Student: The target is RelE, the toxin of a bacterial addiction module. Its sequence is: MENVYKVELTRKARRNLNKIPQRITDNFWIWVEDVEMSGVRVARKTKSYHDEPLQGKRFGQRSIRLNQSYRAFYREKNNGVVELIEVLEINKHDY

The binder is a nanobody, numbered sequentially rather than by an antibody scheme, and it starts as: DVQLQASGGGSVQAGGSLRLSCVASQNAKIGSVAGWYRQVPGSQRERVALISGAQTSYAGSVEGRFTISRDNAKNSIYLQMNNLKPEDSAVYYCRALIDEFYWGQGTQVTVSS

The two are predicted to dock like this:
């Protein structure tokens, strides 16, 4: 599959971003910029994002790290769009 | 309704300077993330400078020569371009986060040797 440059956010992802500290949302928007300029396949090569595929209920999705505690979850849709599904703080009490 | 107006392009001799300005329309406040980009015909648009809050970053080809800045009171971002080289010739675009990212219209920079 060719590189994908277009990013769209779900309503849930937009609501998540409104509740998150600005330094974290700035990191999110910088990642969006990297995807729109170079494509998601190139952005995945940036090690600091820790872009990885997910399993289980999130099979077919991927995550990136915005810092130690926050992650953005996305998928590539068949119509050539990266869809940002949600942005969450990861709770370390979940085993 | 949201518009970004980029200006300040022109022709200069190599070694010269230009200052680009980008201002958002009324009712649209530029957020913490903004940048400057350039494109030559036949190539992909490249990011040359980014500002995020107080942090700045630059493409290697312009580091030390270009400076991005903002003036929140004027709802503007700027690109100071010093020691210009012919390879800096391009159409320059600003981009800024407001409620989403918006592009400005391009402004031509031409550097002659």
């Amino acid at each position: 599959m060719e590189n994908v440059y277009k990013v769209e956010l779900t309503r849930k992802a937009r609501r998540n971003l409104n509740k998150i500290p600005q330094r974290i949302t700035d990191n999110f928007w910088i990642w969006v910029e990297d995807v729109e300029m170079s494509g998601v396949r190139v952005a995945r090569k940036t090690k600091s994002y820790h872009d990885e595929p997910l399993q289980g209920k999130r099979f077919g999705q991927r995550s990136i790290r915005l810092n130690q505690s926050y992650r953005a979850f996305y998928r590539e849709k068949n119509n050539g769009v990266v869809e940002l599904i949600e942005v969450l703080e990861i709770n370390k009490h979940d085993y | 309704d949201v518009q970004l107006q980029a200006s300040g392009g022109g022709s200069v001799q190599a070694g010269g300077s230009l200052r680009l300005s980008c201002v958002a329309s009324q009712n649209a406040k530029i957020g913490s993330v903004a940048g400057w980009y350039r494109q030559v015909p036949g190539s992909q648009r490249e990011r040359v400078a980014l500002i995020s809050g107080a942090q700045t970053s630059y493409a290697g080809s312009v580091e030390g020569r270009f400076t991005i800045s903002r003036d929140n009171a004027k709802n503007s971002i700027y690109l100071q371009m010093n020691n210009l080289k012919p390879e800096d010739s391009a159409v320059y675009y600003c981009r800024a986060l407001i409620d989403e990212f918006y592009w400005g219209q391009g402004t031509q920079v031409t550097v002659s040797s």

Which site does it face?

Tutor: A helical surface where the target's acidic Asp26, Glu33, Asp34 and Glu36 mingle with hydrophobic Trp29, Ile30, Val32 and Met37, with Arg14 and Gln22 nearby. Every structure and binding outcome here is computed, not measured. Each step is compared with the template, meaning the best design so far.

Student: True or false: with S32Y and L97F, the binder is no longer predicted to bind as well as the template.

Tutor: True, it is expected to bind less well. In the template, CDR1 Ser32 hydrogen-bonds to the target's Gln22 and Asp26, and CDR3 Leu97 rests against its Trp29. The variant cannot be placed reliably. Either new ring might crowd the interface, but this step cannot separate them.

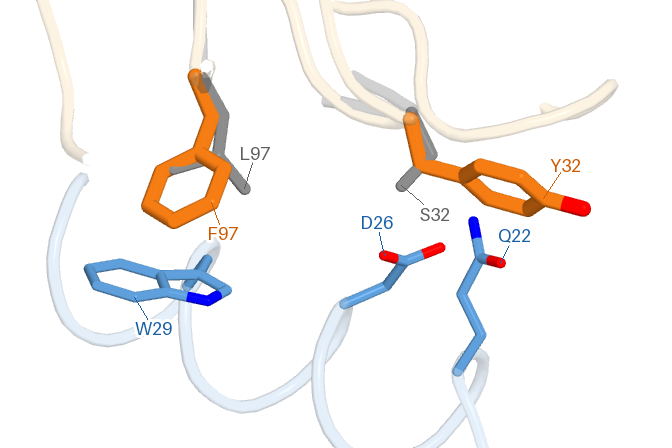
S32Y and L97F laid onto the earlier pose, with old side chains gray, new ones orange, and target Gln22, Asp26 and Trp29 blue. Each close-up shows one of several predicted models, with close polar atoms joined by dashes; the discussion ignores those that don't recur across predictions.

Student: Is the G31K variant predicted to be an improvement?

Tutor: Yes, an improvement, and it becomes the template. Neither glycine nor lysine at this CDR1 position touches the target steadily, so contacts do not explain it. Positive charge near an acidic surface may help.

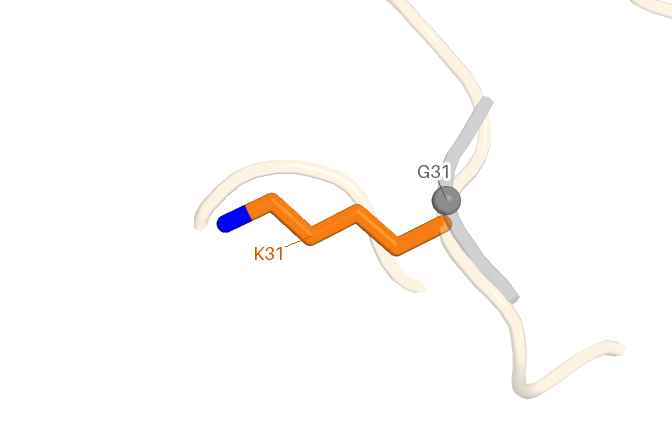
G31K, with no target residue close enough to draw.

Student: Following S57T, how does predicted binding compare with the template's?

Tutor: It is comparable, so the template stays. Threonine adds only a methyl group to this CDR2 serine, and neither has a lasting contact with RelE.

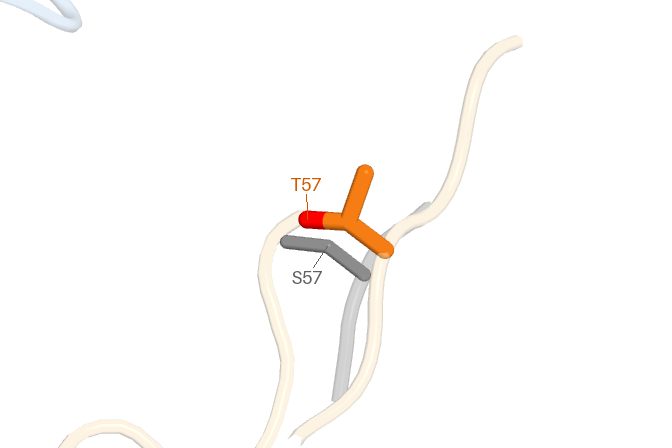
S57T, with no target residue within drawing range.

Student: Is R95E likely to strengthen predicted binding?

Tutor: No, it probably weakens it greatly. CDR3 Arg95 forms salt bridges with the target's Glu33 and Glu36. Glutamate cannot make them and would presumably repel both partners. No dependable binding pose emerges.

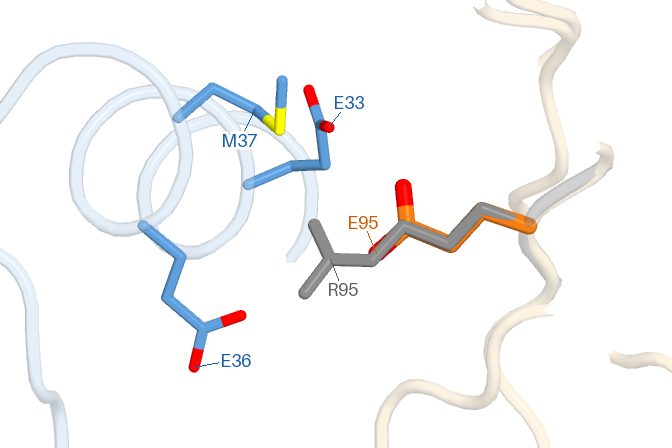
R95E laid onto the earlier pose, beside target Glu33, Glu36 and Met37.

Student: In the predictions, does G53Y with L97P help or hurt?

Tutor: It hurts badly, leaving the binder's position uncertain. CDR2 Gly53 only grazes the target's Asp26, and tyrosine may not fit there. Proline could bend CDR3 and give up leucine's contact with the target's Trp29. Either could be responsible.

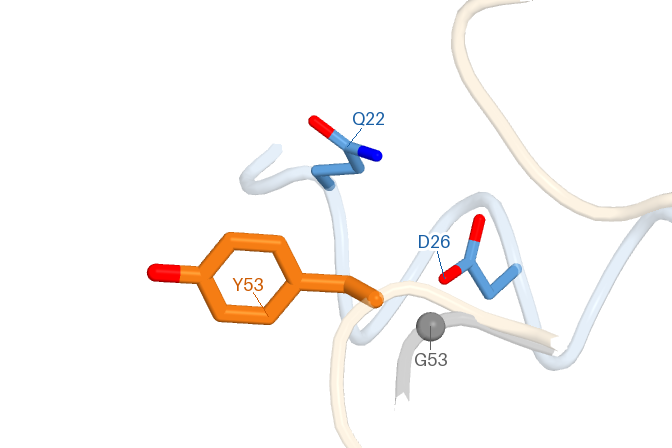
G53Y beside target Gln22 and Asp26.

Student: True or false: with G53R and F101M, predicted binding falls below the template's.

Tutor: True, it falls, and the complex is not modelled convincingly. Arginine might complement the target's Asp26, but needs far more room than glycine. Methionine removes the ring that CDR3 Phe101 lays against the target's Trp29 and Glu33. Their separate effects are unknown.

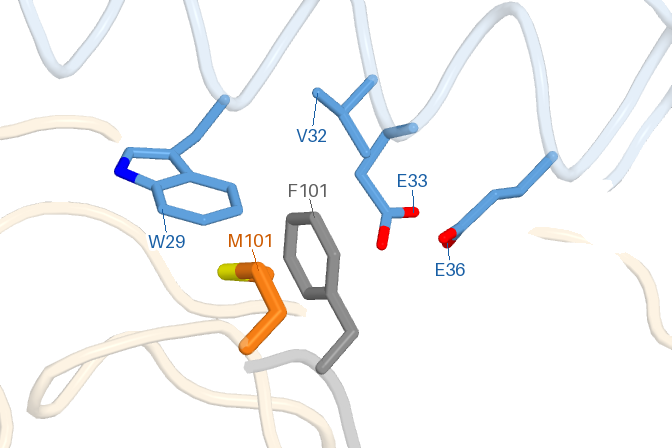
F101M among target Trp29, Val32, Glu33 and Glu36.

Student: Is the variant with A54G and Q55I predicted to improve on the template?

Tutor: No, it is a setback, with no reliable placement. Neither Ala54 nor Gln55 in CDR2 steadily touches the target, so lost contacts offer no explanation. A flexible glycine beside a branched isoleucine might alter the loop's shape.

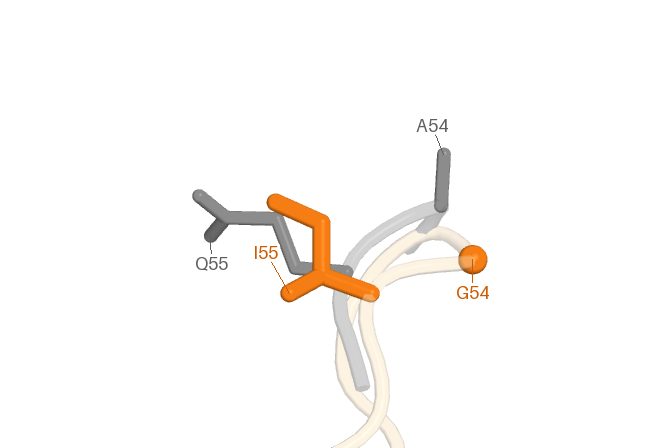
A54G and Q55I, with no target residue near enough to show.

Student: Following F101H, how does the binder compare in predicted binding?

Tutor: It is far worse than the template, and its pose becomes uncertain. Histidine keeps a ring, but a smaller, more polar one. That suggests the surface formed by the target's Trp29 and the stem of Glu33 prefers phenylalanine's broad, nonpolar face.

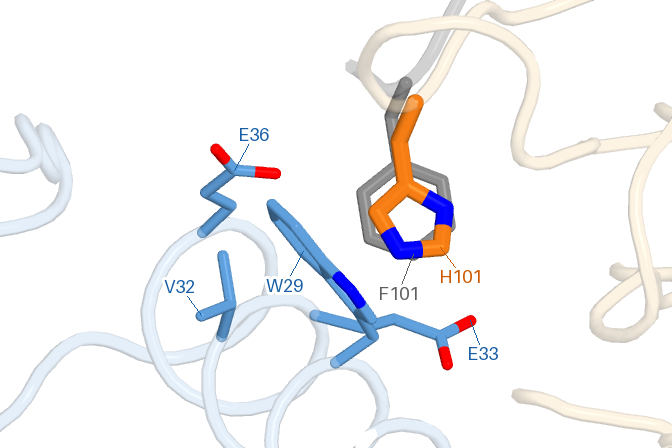
F101H among target Trp29, Val32, Glu33 and Glu36.

Student: Is S52R expected to strengthen binding?

Tutor: No, it probably weakens it. CDR2 Ser52 hydrogen-bonds to the target's Asp26. Arginine could in principle pair with that acid, yet no convincing complex forms. It may simply be too long for the space.

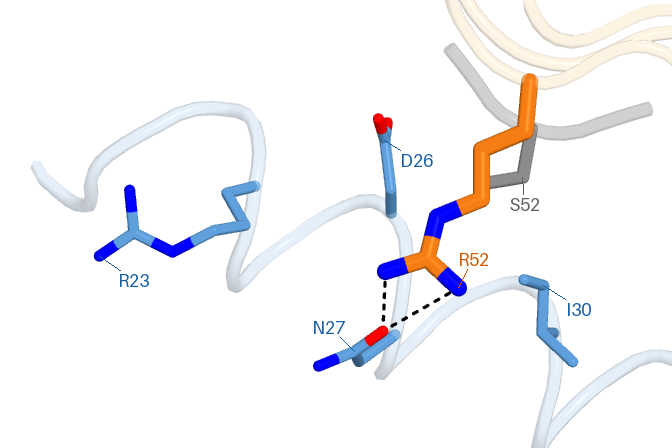
S52R beside target Arg23, Asp26, Asn27 and Ile30.

Student: Does L50N help or hurt predicted binding?

Tutor: It hurts a great deal. CDR2 Leu50 sits against the target's Ile30, a hydrophobic pairing. Asparagine is similar in size but polar, so burying it there is probably costly. The variant has no trustworthy pose.

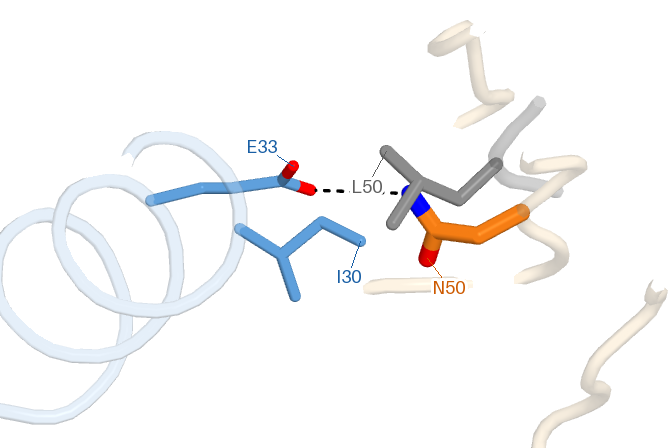
L50N beside target Ile30 and Glu33.

Student: True or false: with L50M and S52A, the binder is no longer expected to match the template.

Tutor: False; it is predicted to bind better, and both substitutions carry forward. Met50 leans on the target's Glu33, where leucine met Ile30. Ala52 gives up the hydrogen bond to Asp26 and takes over contact with Ile30. The nonpolar pair may fit more snugly, though neither earns the credit alone.

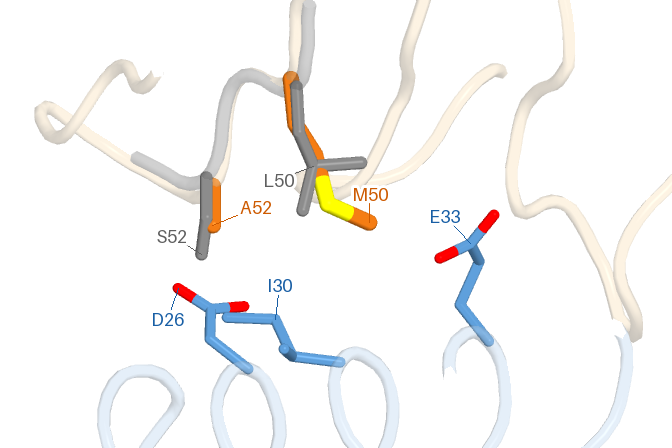
L50M and S52A with target Asp26, Ile30 and Glu33.

Student: Is L97F by itself predicted to be an improvement?

Tutor: No, a large step backward. Leucine's contact with the target's Trp29 gives way to an unresolved pose. Two aromatic rings can stack well, but phenylalanine here is perhaps too bulky or rigid. It may also have contributed to the earlier loss alongside S32Y.

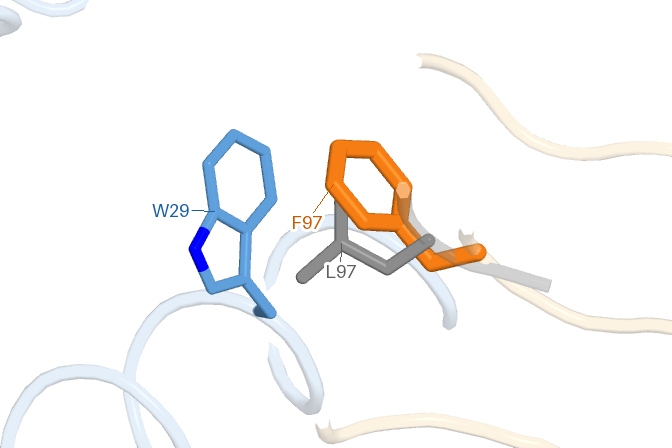
L97F beside target Trp29.

Student: Following E100R, how does predicted binding compare?

Tutor: It is far better, and this is the new template. Neither residue at this CDR3 position holds a steady target contact, though the binder's Ala52 now also touches the target's Asp26. That seems too little to explain the gain. Reversing a negative charge plausibly improves longer-range attraction to the acidic site.

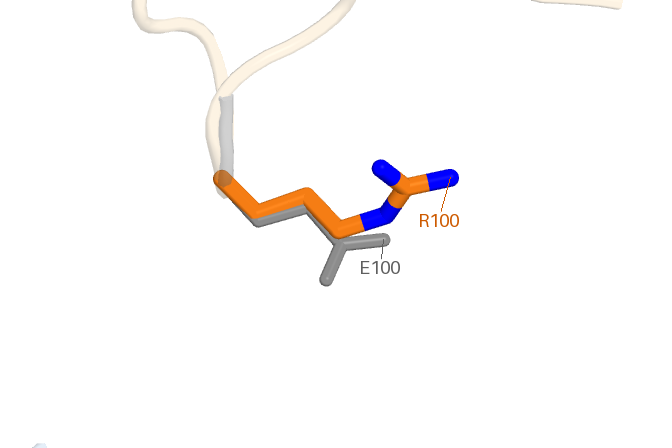
E100R, with no target residue close enough to appear.

Student: Are R95Y and F101W together likely to strengthen modelled binding?

Tutor: No, they probably weaken it severely, and the binder has no clear placement. Tyrosine cannot replace Arg95's salt bridges to the target's Glu33 and Glu36. Tryptophan may overfill the spot where Phe101 now meets the target's Trp29, Val32 and Glu33. The blame cannot be divided.

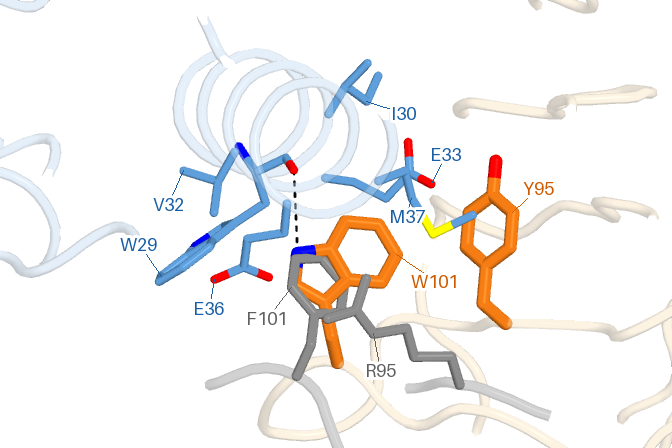
R95Y and F101W with target Trp29, Ile30, Val32, Glu33, Glu36 and Met37.

Student: Does S32G with L97K help or hurt the prediction?

Tutor: It hurts heavily, with no credible pose. Glycine removes the side chain of Ser32, a residue that touches the target's Gln22 and hydrogen-bonds to Asp26. Lysine brings a charge to where Leu97 meets the target's Trp29. Both plausibly cost something.

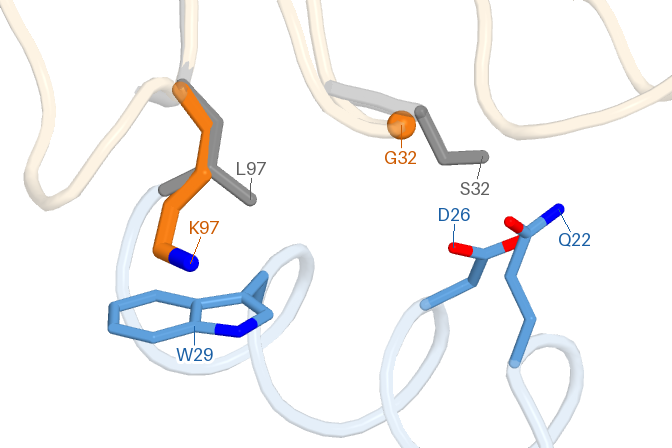
S32G and L97K laid onto the earlier pose, near target Gln22, Asp26 and Trp29.

Student: True or false: with R95I and L97E, the binder is predicted to bind less well than the template.

Tutor: True, much less well, and its position is uncertain. Isoleucine cannot form salt bridges with the target's Glu33 and Glu36, while glutamate replaces a hydrophobic partner of Trp29 with an acid. Either could account for the loss.

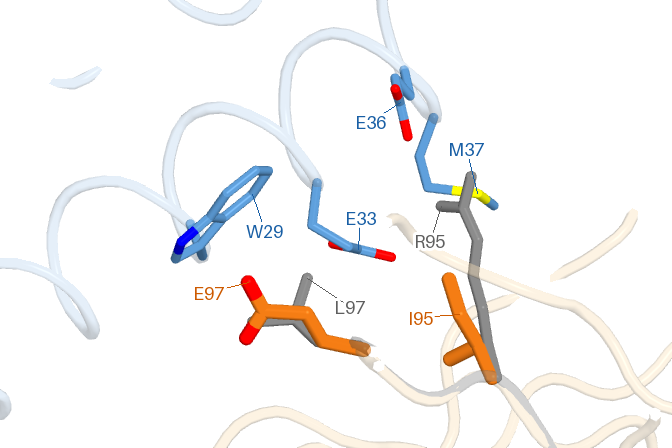
R95I and L97E laid onto the earlier pose, near target Trp29, Glu33, Glu36 and Met37.

Student: Is the Q55D variant a predicted improvement?

Tutor: No, it is roughly equal, and is not kept. Neither side chain engages RelE steadily, and the binder's Ala52 loses touch with the target's Ile30 at no evident cost. An extra acid is tolerated here, so any charge effect probably depends on location.

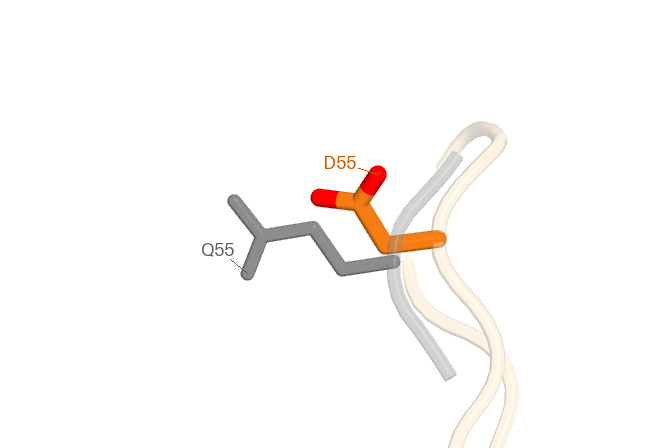
Q55D, with no target residue in drawing range.

Student: Following S57T on the current template, how does predicted binding compare?

Tutor: It is comparable again, so Ser57 stays. Even with nearby residues changed, neither serine nor threonine makes a steady target contact.

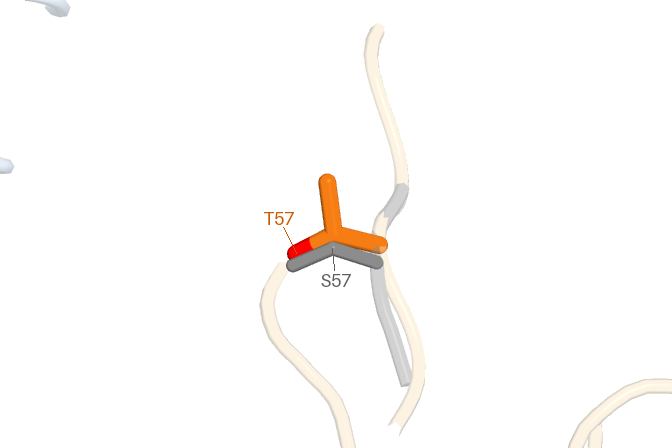
S57T, with no target residue near enough to draw.

Student: Are M50I and R95K together expected to strengthen binding?

Tutor: Yes, likely, and both are kept. Ile50 rests against the target's Glu33, as methionine did. Lys95 keeps the salt bridge to Glu36 but not the one to Glu33. Meanwhile, the binder's Phe101 gains contact with Glu36, and its Ala52 leaves Asp26. Both substitutions preserve the local chemistry and may refine the fit, but neither is tested alone.

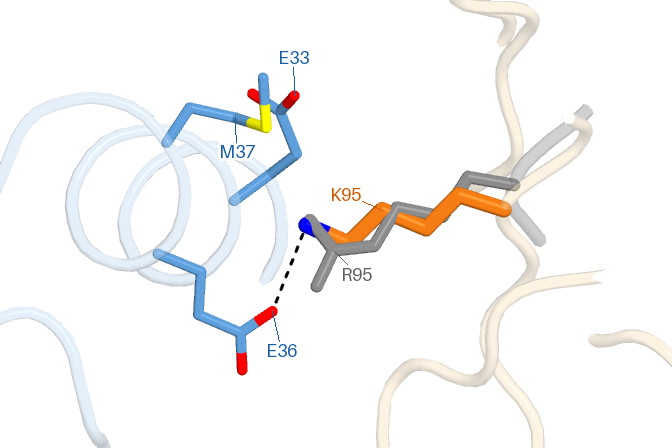
R95K beside target Glu33, Glu36 and Met37.

Student: Which design comes out best overall?

Tutor: That last one, carrying G31K, L50I, S52A, R95K and E100R. It has a confidently modelled interface and is predicted to bind far better than the starting nanobody. Its sequence is: DVQLQASGGGSVQAGGSLRLSCVASQNAKIKSVAGWYRQVPGSQRERVAIIAGAQTSYAGSVEGRFTISRDNAKNSIYLQMNNLKPEDSAVYYCKALIDRFYWGQGTQVTVSS

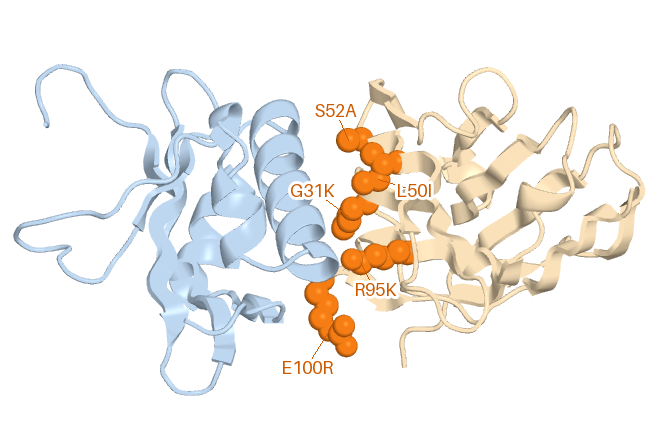
The final complex, with the target pale blue, the binder pale orange and side chains that differ from the start as orange spheres.

Student: So what does this target want from a binder?

Tutor: The predictions favor hydrophobic contacts bordered by positive charge. The binder's Val33, Leu97 and Phe101 cover the target's Trp29, with Phe101 also reaching Val32, Glu33 and Glu36. Position 50 suits a nonpolar side chain, and position 52 a small one, such as alanine against the target's Ile30.

For the target's acids, the predictions favor lysine or arginine at binder position 95, paired with Glu36, and retain Ser32's hydrogen bond to Asp26. Basic residues at 31 and 100 are favored too, without steady contact.

Other binder residues contribute but are never varied. In the framework, Arg47 forms salt bridges with the target's Glu33 and Asp34, Tyr37 hydrogen-bonds to Glu33, and Tyr37 and Trp103 lie against Met37. In CDR3, Asp99 makes a backbone hydrogen bond with the target's Arg14.

The predictions argue against an acid at binder position 95, asparagine at 50, arginine at 52, phenylalanine at 97 and histidine at 101. Substitutions at 32 and 53, and other replacements at 97 and 101, fare poorly only in pairs, so the case against them is less certain.